# Shaping a nanobody against a Veg family protein

Our target is a small Veg family protein from Bacillota, and the sequence we use may represent just one domain of it. The site is made up of an N-terminal helix, a short helical turn and loop near the C-terminus, and the final strand.

Here is the target: MGKSNITDIRQHLEGHVGNKVQISANKGRKRIVLQEGVLESTYPCVFMVRVKEDRGSYEHQVTYMYSDVLTEDVVIEFV

And here is our starting binder, a nanobody of 113 residues: QVQLQESGGGLVQPGGSLRLSCAASGTTVRYIGMGWYRQAPGKERELVASILRNLPPNYAESVEGRFTISRDNVKNTLYLQMNSLKPEDTAMYYCRDFRSGSWGQGTQVTVSS

Predicted structure:
């Protein structure tokens, strides 16, 4: 299939690699913040956010799917 | 199913301006993002600009500073303000809704003296 809804989201995020982001989940009518970090990289189906914890003494990556952004299960915002 | 109708294309001289519109209608779906794409003869369709809910716009490098994407949420209409047009901007311009994956039928932009 030449049509892919997630490609549009990936292309949009590629333009913002390096930006600080907030990732949230929609739970019922509430939005719950999951992570804050830096949009580090984009891959065909997923993107990665680098998260610093404990005043930057610990860093790790968290992976999110573009499909979850498409369905709004995950909301990404710039901060 | 969302239906998209582009308008505002035409013939314009280099340095001119056009404003494209994309009216969305049909079955209501939640908006998450939309984009403008273009396809010149013999080339692949390429992203021009996109706007995603809660994020700043994204632009192709070739149009940065000259084009502005925006959306009227009340009218469900996407816009592309194109300034300082160049012959290489000549293409069929398409609107796409990211949630549904729908495309419009396109509007022709021709930049020629």
């Amino acid at each position: 299939m030449g049509k892919s809804n997630i490609t549009d989201i990936r292309q949009h995020l590629e333009g913002h690699v390096g930006n600080k982001v907030q990732i949230s989940a929609n739970k019922g009518r509430k939005r719950i913040v999951l992570q804050e970090g830096v949009l580090e990289s984009t891959y065909p189906c997923v993107f990665m956010v680098r998260v610093k914890e404990d005043r930057g003494s610990y860093e790790h990556q968290v992976t999110y799917m573009y499909s979850d952004v498409l369905t709004e299960d995950v909301v990404i915002e710039f901060v | 199913q969302v239906q998209l109708q582009e308008s505002g294309g035409g013939l314009v001289q280099p340095g001119g301006s056009l404003r494209l519109s994309c009216a969305a209608s049909g079955t209501t779906v939640r908006y998450i993002g939309m984009g403008w794409y273009r396809q010149a003869p013999g080339k692949e369709r390429e992203l021009v600009a996109s706007i995603l809910r809660n994020l700043p716009p994204n632009y192709a490098e070739s149009v940065e500073g000259r084009f502005t994407i925006s959306r009227d949420n009340v009218k469900n209409t996407l816009y592309l303000q194109m300034n300082s047009l160049k012959p290489e901007d000549t293409a069929m311009y398409y609107c796409r809704d990211f949630r549904s994956g729908s495309w419009g039928q396109g509007t022709q932009v021709t930049v020629s003296s």

Numbering runs sequentially along each chain, with no antibody numbering scheme. Every structure and outcome you will see is a computational prediction, and none has been checked in the laboratory.

Let's get our bearings. The target's first helix presents N5, D8, I9, Q11, H12 and H16. The turn and loop supply L70 and E72, and the chain ends with I76, E77 and F78. In the starting model, the binder's CDR2 lies across H12, H16 and those last residues. CDR3 meets N5 and D8, and both CDR1 and CDR3 reach L70 and E72. From the framework, Y37 hydrogen-bonds to the target's D8 and L47 rests against Q11.

At each step, a script mutates the best design so far, which we call the parent, and we compare the variant with it. Mutations are always in the binder.

## Step 1: R96Y

We begin in CDR3 with R96Y, which ranks far lower than the parent. The arginine lies against the target's D8 and forms a salt bridge with it. With tyrosine there, the binder has no reliable placement at all. The likely reason is that a rigid, neutral ring cannot offer the aspartate a positive charge. We keep the starting design.

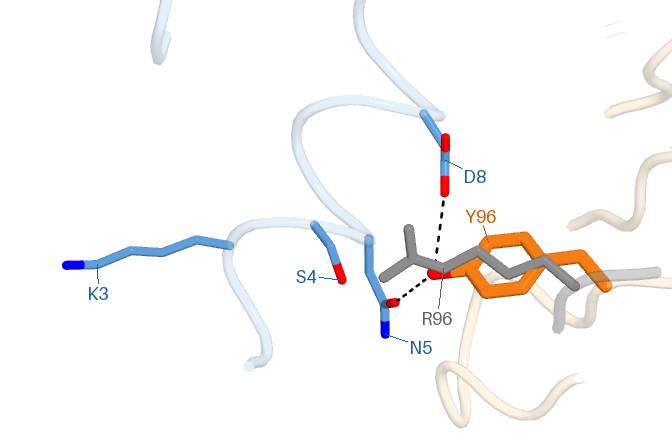
R96Y beside the target's K3, S4, N5 and D8, with the old side chain in gray, the new one in orange and target residues in blue. The close-ups each come from a single predicted structure, whose polar contacts are dashed; the text follows the consensus of the predictions, so the two can differ.

## Step 2: I51Y

With I51Y, in CDR2, predicted binding is weaker. The isoleucine only grazes the target's H12, yet the tyrosine variant fails to settle into a clear pose. So slight a contact doesn't explain the loss, and the parent stays.

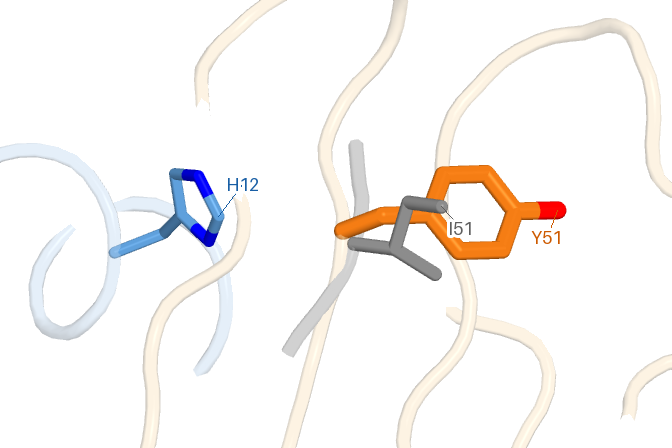
I51Y and the target's H12.

## Step 3: F98K/R99D/S100T

Now we take F98K/R99D/S100T, all in CDR3, and the modelled interface deteriorates sharply. In the parent, F98 leans on the target's D8 and S100 brushes N5. R99 makes a salt bridge with E72, along with hydrogen bonds from its backbone to N5 and to the backbone of L70. The variant has no dependable pose. Reversing a charge beside E72 is a natural suspect, but we cannot separate it from the other mutations. None is kept.

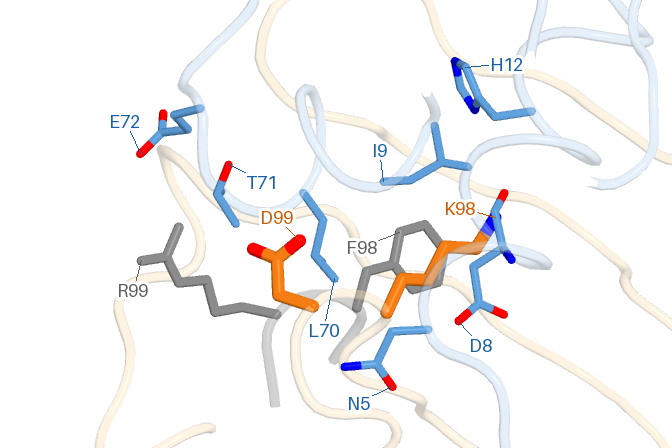
R99D and F98K, laid onto the parent's pose, near the target's N5, D8, L70 and E72.

## Step 4: I51Y/L55M/R96K

Next comes I51Y/L55M/R96K, and the modelled interface improves. Y51 grazes the target's H12, much as isoleucine did. K96 keeps both the packing and the salt bridge with D8. In CDR2, M55 still lies against I76, E77 and F78, but touches H16 where leucine touched H12. Methionine is unbranched and flexible, which may help it fit between helix and strand.

The neighbours adjust too. The binder's N54 gains a backbone-to-backbone hydrogen bond with F78, and R53 takes over from R30 in pairing with E72. I32 exchanges E72 for V69, while R99 loses its bond to the L70 backbone.

Notice that I51Y, unfavorable alone, is part of a favorable combination. We cannot credit any single mutation, and all three go into the new parent.

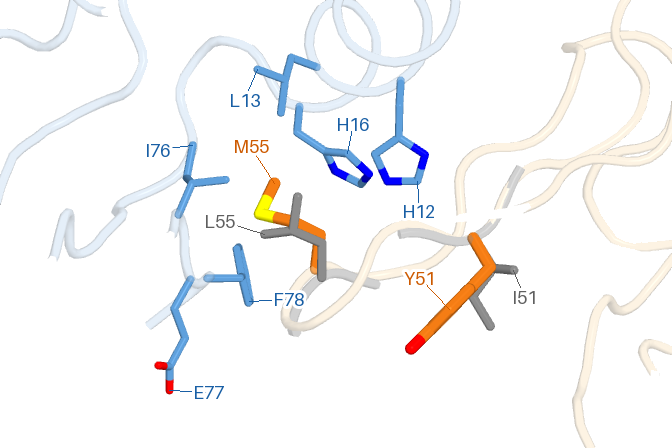
L55M and I51Y with the target's H12, H16, I76, E77 and F78.

## Step 5: I32Y/Y51N/P57S

For I32Y/Y51N/P57S, predicted binding is much weaker. In the parent, I32 of CDR1 sits against the target's V69 and L70, Y51 is at the edge of H12, and the backbone of P57 hydrogen-bonds to H16. The variant cannot be placed with confidence. Tyrosine might crowd the hydrophobic patch, or losing a proline might loosen CDR2, but this step cannot tell us which. We leave the parent as it is.

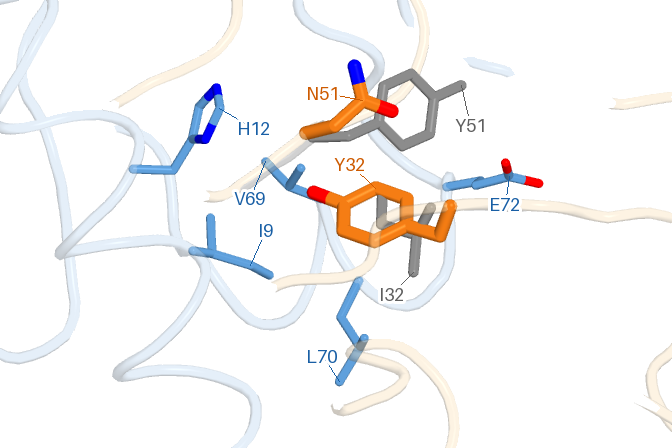
I32Y and Y51N near the target's H12, V69, L70 and E72.

## Step 6: Y51F

Y51F removes just a hydroxyl, and the variant ranks lower. Either ring makes only glancing contact with the target's H12. Elsewhere, the binder's I32 moves from V69 to E72. The hydroxyl may matter indirectly in this parent, though the contacts do not show how. Tyrosine stays.

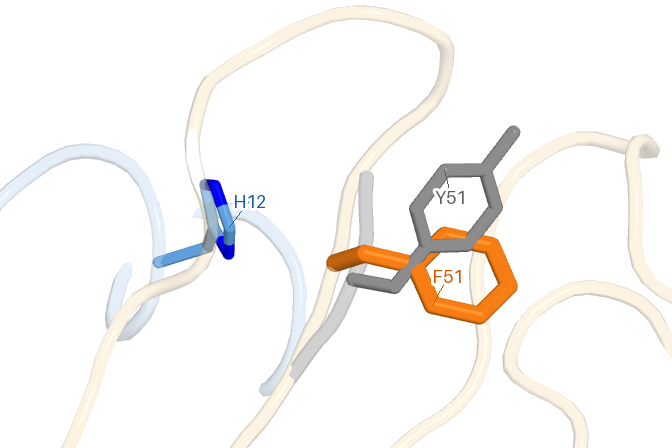
Y51F next to the target's H12.

## Step 7: F98D

Back in CDR3, F98D makes the modelled interface deteriorate badly. The parent's phenylalanine rests on the target's D8, and its backbone hydrogen-bonds to N5. With aspartate, no convincing pose emerges. We have removed a broad ring and put one carboxylate near another, and both could plausibly hurt. F98 is retained.

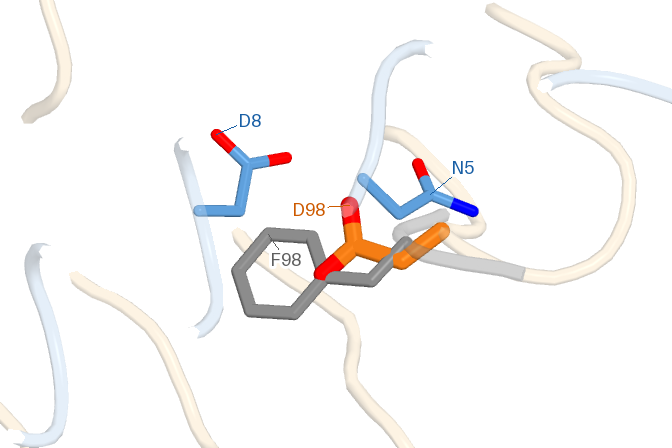
F98D with the target's N5 and D8.

## Step 8: M55Q

M55Q ranks far below the parent. Methionine nestles among the target's H16, I76, E77 and F78, whereas the glutamine variant has no well-defined position on the target. These side chains are similar in length, so polarity is the likelier problem. Burying an amide against isoleucine and phenylalanine means giving up water with little in return. We keep methionine.

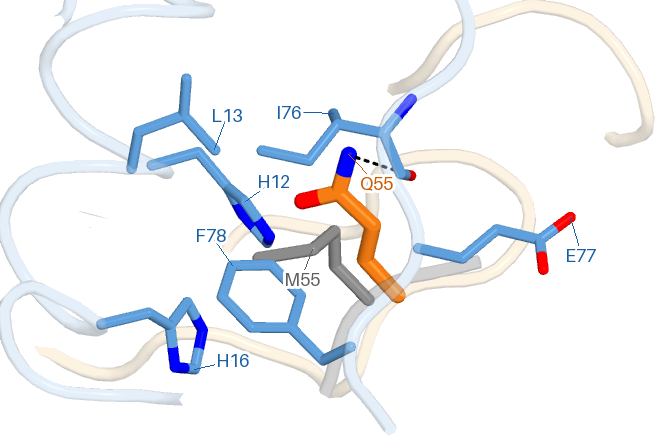
M55Q among the target's H12, H16, I76, E77 and F78.

## Step 9: S50H

When we try S50H in CDR2, predicted binding becomes far weaker. The serine hydrogen-bonds to the target's H12, and the histidine variant yields no trustworthy pose. Histidine can form hydrogen bonds too, but its ring may be too bulky this close to the helix. The parent is unchanged.

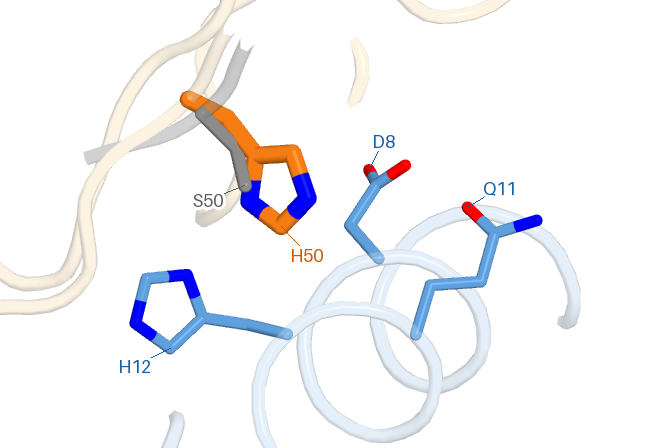
S50H facing the target's D8, Q11 and H12.

## Step 10: N54V

The modelled interface deteriorates greatly with N54V. The parent's asparagine, in CDR2, lies against the target's E77 while its backbone pairs with that of F78. With valine, the binder's placement becomes uncertain. Valine is nonpolar and branches right beside the main chain, so it may disfavor the loop shape that this pairing needs. We don't take it forward.

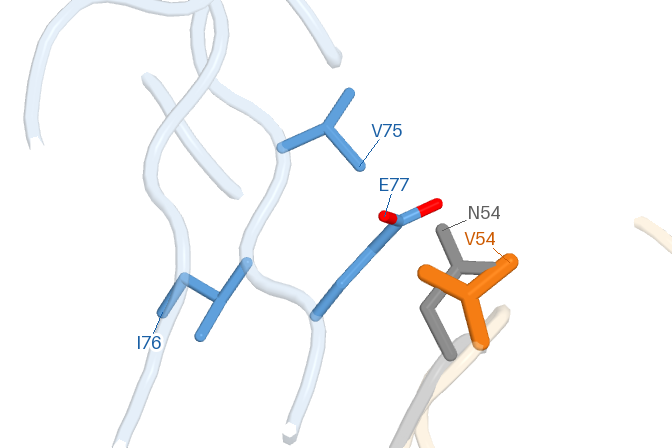
N54V alongside the target's V75, I76 and E77.

## Step 11: I32R

In CDR1, I32R gives weaker predicted binding. Isoleucine covers the target's V69 and L70, but arginine leaves that patch and only skims E72. The binder's R53 also loses its salt bridge to E72, and M55 exchanges E77 for L13, while R99 picks up T71. We seem to have traded useful hydrophobic packing for a charge that forms no salt bridge, so I32 remains.

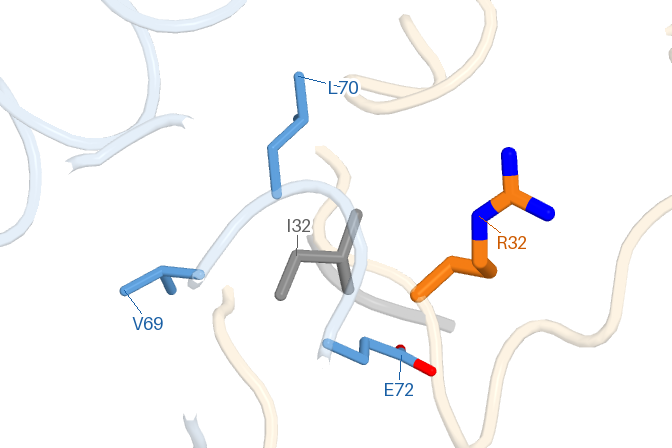
I32R near the target's V69, L70 and E72.

## Step 12: F98R

F98R also ranks far lower than the parent. In place of phenylalanine's packing on the target's D8 and its backbone bond to N5, we get no reliable pose. You might expect arginine to suit a nearby aspartate, but D8 already has the binder's K96 as a partner. Since both charges fare poorly at position 98, the neutral ring is probably what matters, and we keep it.

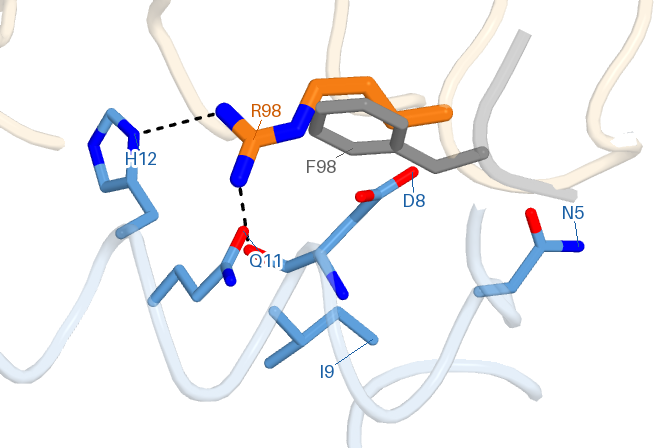
F98R with the target's N5, D8, I9, Q11 and H12.

## Step 13: Y51M/N58Q/R99F

With Y51M/N58Q/R99F, the modelled interface deteriorates. M51, like tyrosine, hardly meets the target's H12. Q58, in CDR2, still rests on H12 but lacks asparagine's hydrogen bond to the backbone of Q11, perhaps because it is one carbon longer. F99 preserves the backbone bond to N5.

The binder also shifts as a whole. Its N54 no longer pairs with F78, and M55 comes away from H16 and E77. That looser hold may explain the result, though we can't assign it to one mutation. The parent stands.

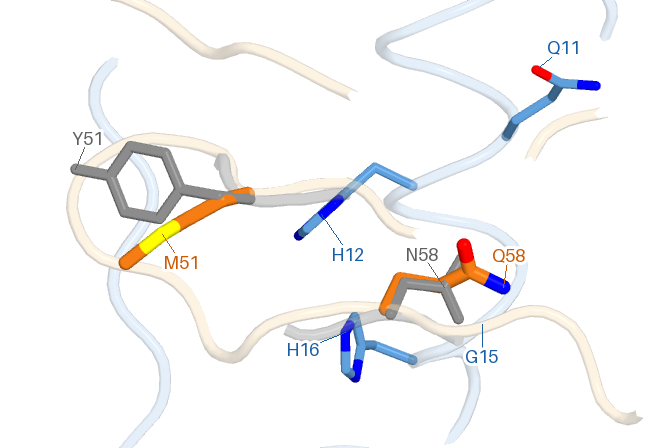
N58Q and Y51M near the target's Q11, H12, G15 and H16.

## Step 14: N54H

We return to position 54 with N54H, and predicted binding is stronger. Histidine keeps asparagine's contact with the target's E77 and its backbone pairing with F78, and it also reaches V75. Like asparagine, and unlike valine, it is polar and does not branch beside the main chain. It probably preserves the loop shape while laying more surface against the strand. This variant becomes the parent.

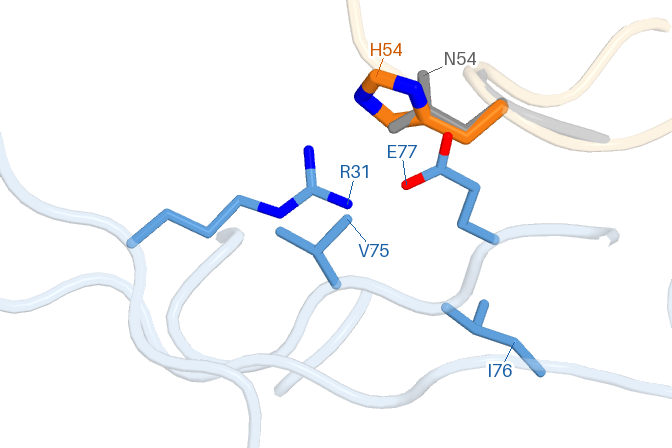
N54H with the target's R31, V75, I76 and E77.

## Step 15: R53K

Next door in CDR2, R53K ranks higher than the parent. Arginine and lysine both form a salt bridge with the target's E72, so the charge pairing is preserved. Lysine's smaller tip may fit more comfortably, but the contacts don't account for the gain. We carry K53 forward.

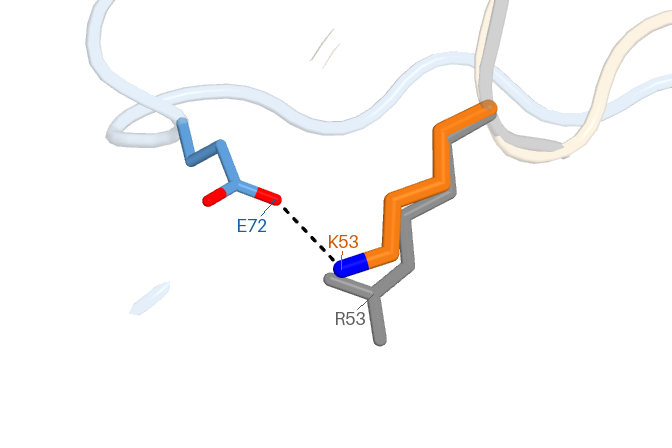
R53K and the target's E72.

## Step 16: H54N/M55L/R99Y

H54N/M55L/R99Y leaves predicted binding much weaker. The first two mutations restore starting residues. N54 touches the target's E77 but loses V75 and the backbone pairing with F78. L55 stays on the strand and swaps H16 for H12. In this parent, R99 again hydrogen-bonds to the backbone of L70, whereas Y99 simply rests against that residue, as I32 now does too.

The added packing apparently doesn't make up for the lost hydrogen bonds, although the individual costs are unknown. We discard this variant.

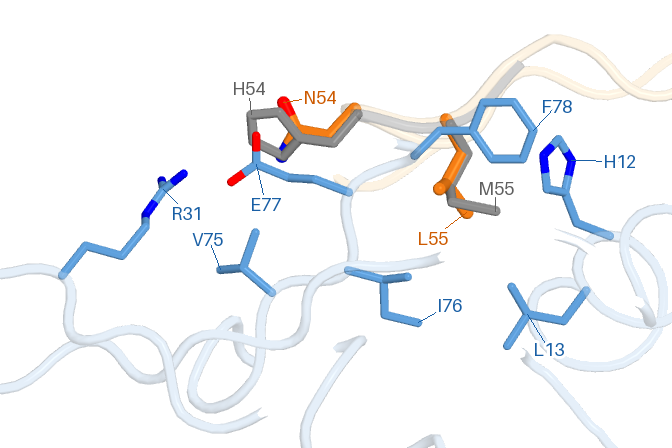
M55L and H54N near the target's H12, V75, I76, E77 and F78.

## Step 17: R30Q/S50D/P57K

The combination R30Q/S50D/P57K ranks much lower. In CDR1, the parent's R30 is once more paired with the target's E72, and glutamine finds no lasting contact in its place. D50 keeps serine's hydrogen bond to H12 and also presses against it. K57 loses proline's backbone bond to H16 and only brushes H12.

Meanwhile, the binder's I32 leaves E72, and M55 slides from H16 and E77 toward H12 and L13. The losses at E72 and H16 plausibly outweigh the extra contact around H12. These mutations are dropped.

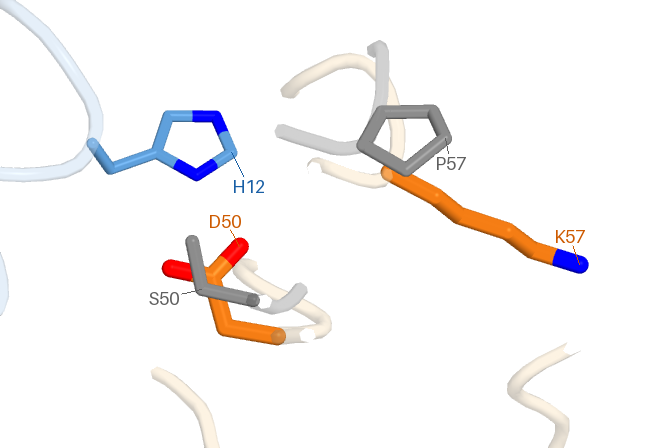
S50D and P57K beside the target's H12.

## Step 18: S50G/L52E/P56E

With S50G/L52E/P56E, all in CDR2, the modelled interface deteriorates severely. In the parent, S50 hydrogen-bonds to the target's H12, and L52 covers I9 and H12. P56 rests on H16 and F78, with its backbone bonded to H12 and H16. The variant has no dependable pose. Putting charges on nonpolar surfaces and making the loop more flexible could both contribute, and we keep the parent.

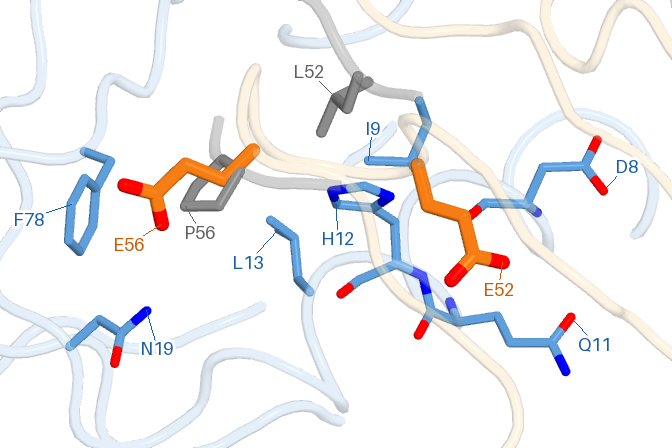
P56E and L52E, laid onto the parent's pose, near the target's I9, H12, L13 and F78.

## What this target wants from a binder

The best design is the one from step 15, carrying I51Y/R53K/N54H/L55M/R96K. It ranks far higher than the start, and its interface is predicted with confidence.

Here is its sequence: QVQLQESGGGLVQPGGSLRLSCAASGTTVRYIGMGWYRQAPGKERELVASYLKHMPPNYAESVEGRFTISRDNVKNTLYLQMNSLKPEDTAMYYCKDFRSGSWGQGTQVTVSS

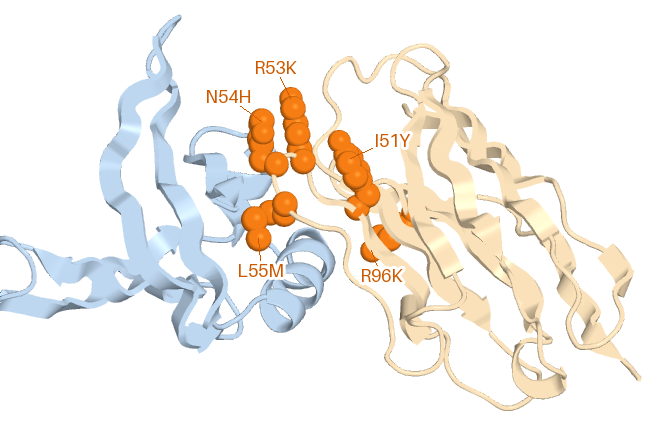
The whole final complex, with the target in pale blue, the binder in pale orange and side chains that differ from the start as orange spheres.

The predictions favor a CDR2 that spans the target's first helix and final strand. Along the helix, the binder has a small polar S50 bonded to H12, a hydrophobic L52 over I9 and H12, and N58 bonded to the Q11 backbone. The backbones of P56 and P57 engage H16. Along the strand, histidine is the preferred residue tried at 54, covering V75 and E77 while its backbone pairs with F78. Position 55 suits a nonpolar side chain, here methionine.

Around that loop, the models favor positive charges placed where they can pair with the target's acids: K96 with D8, and K53 and R30 with E72. D8 is also met by the binder's Y37 and F98, while L47 rests on Q11 and R99 bonds to the L70 backbone. Position 32 does better with isoleucine than with arginine. Y51 is preferred to phenylalanine, but its value depends on the mutations around it.

The predictions argue against either charge at 98, a neutral ring at 96, a bulky ring at 50, valine at 54 and a polar amide at 55. Evidence on the prolines and on positions 30, 52, 58 and 99 comes only from combined mutations, so treat it more cautiously. Overall, the models favor conserving the charge pairs and backbone hydrogen bonds, then refining the shape of the side chains around them.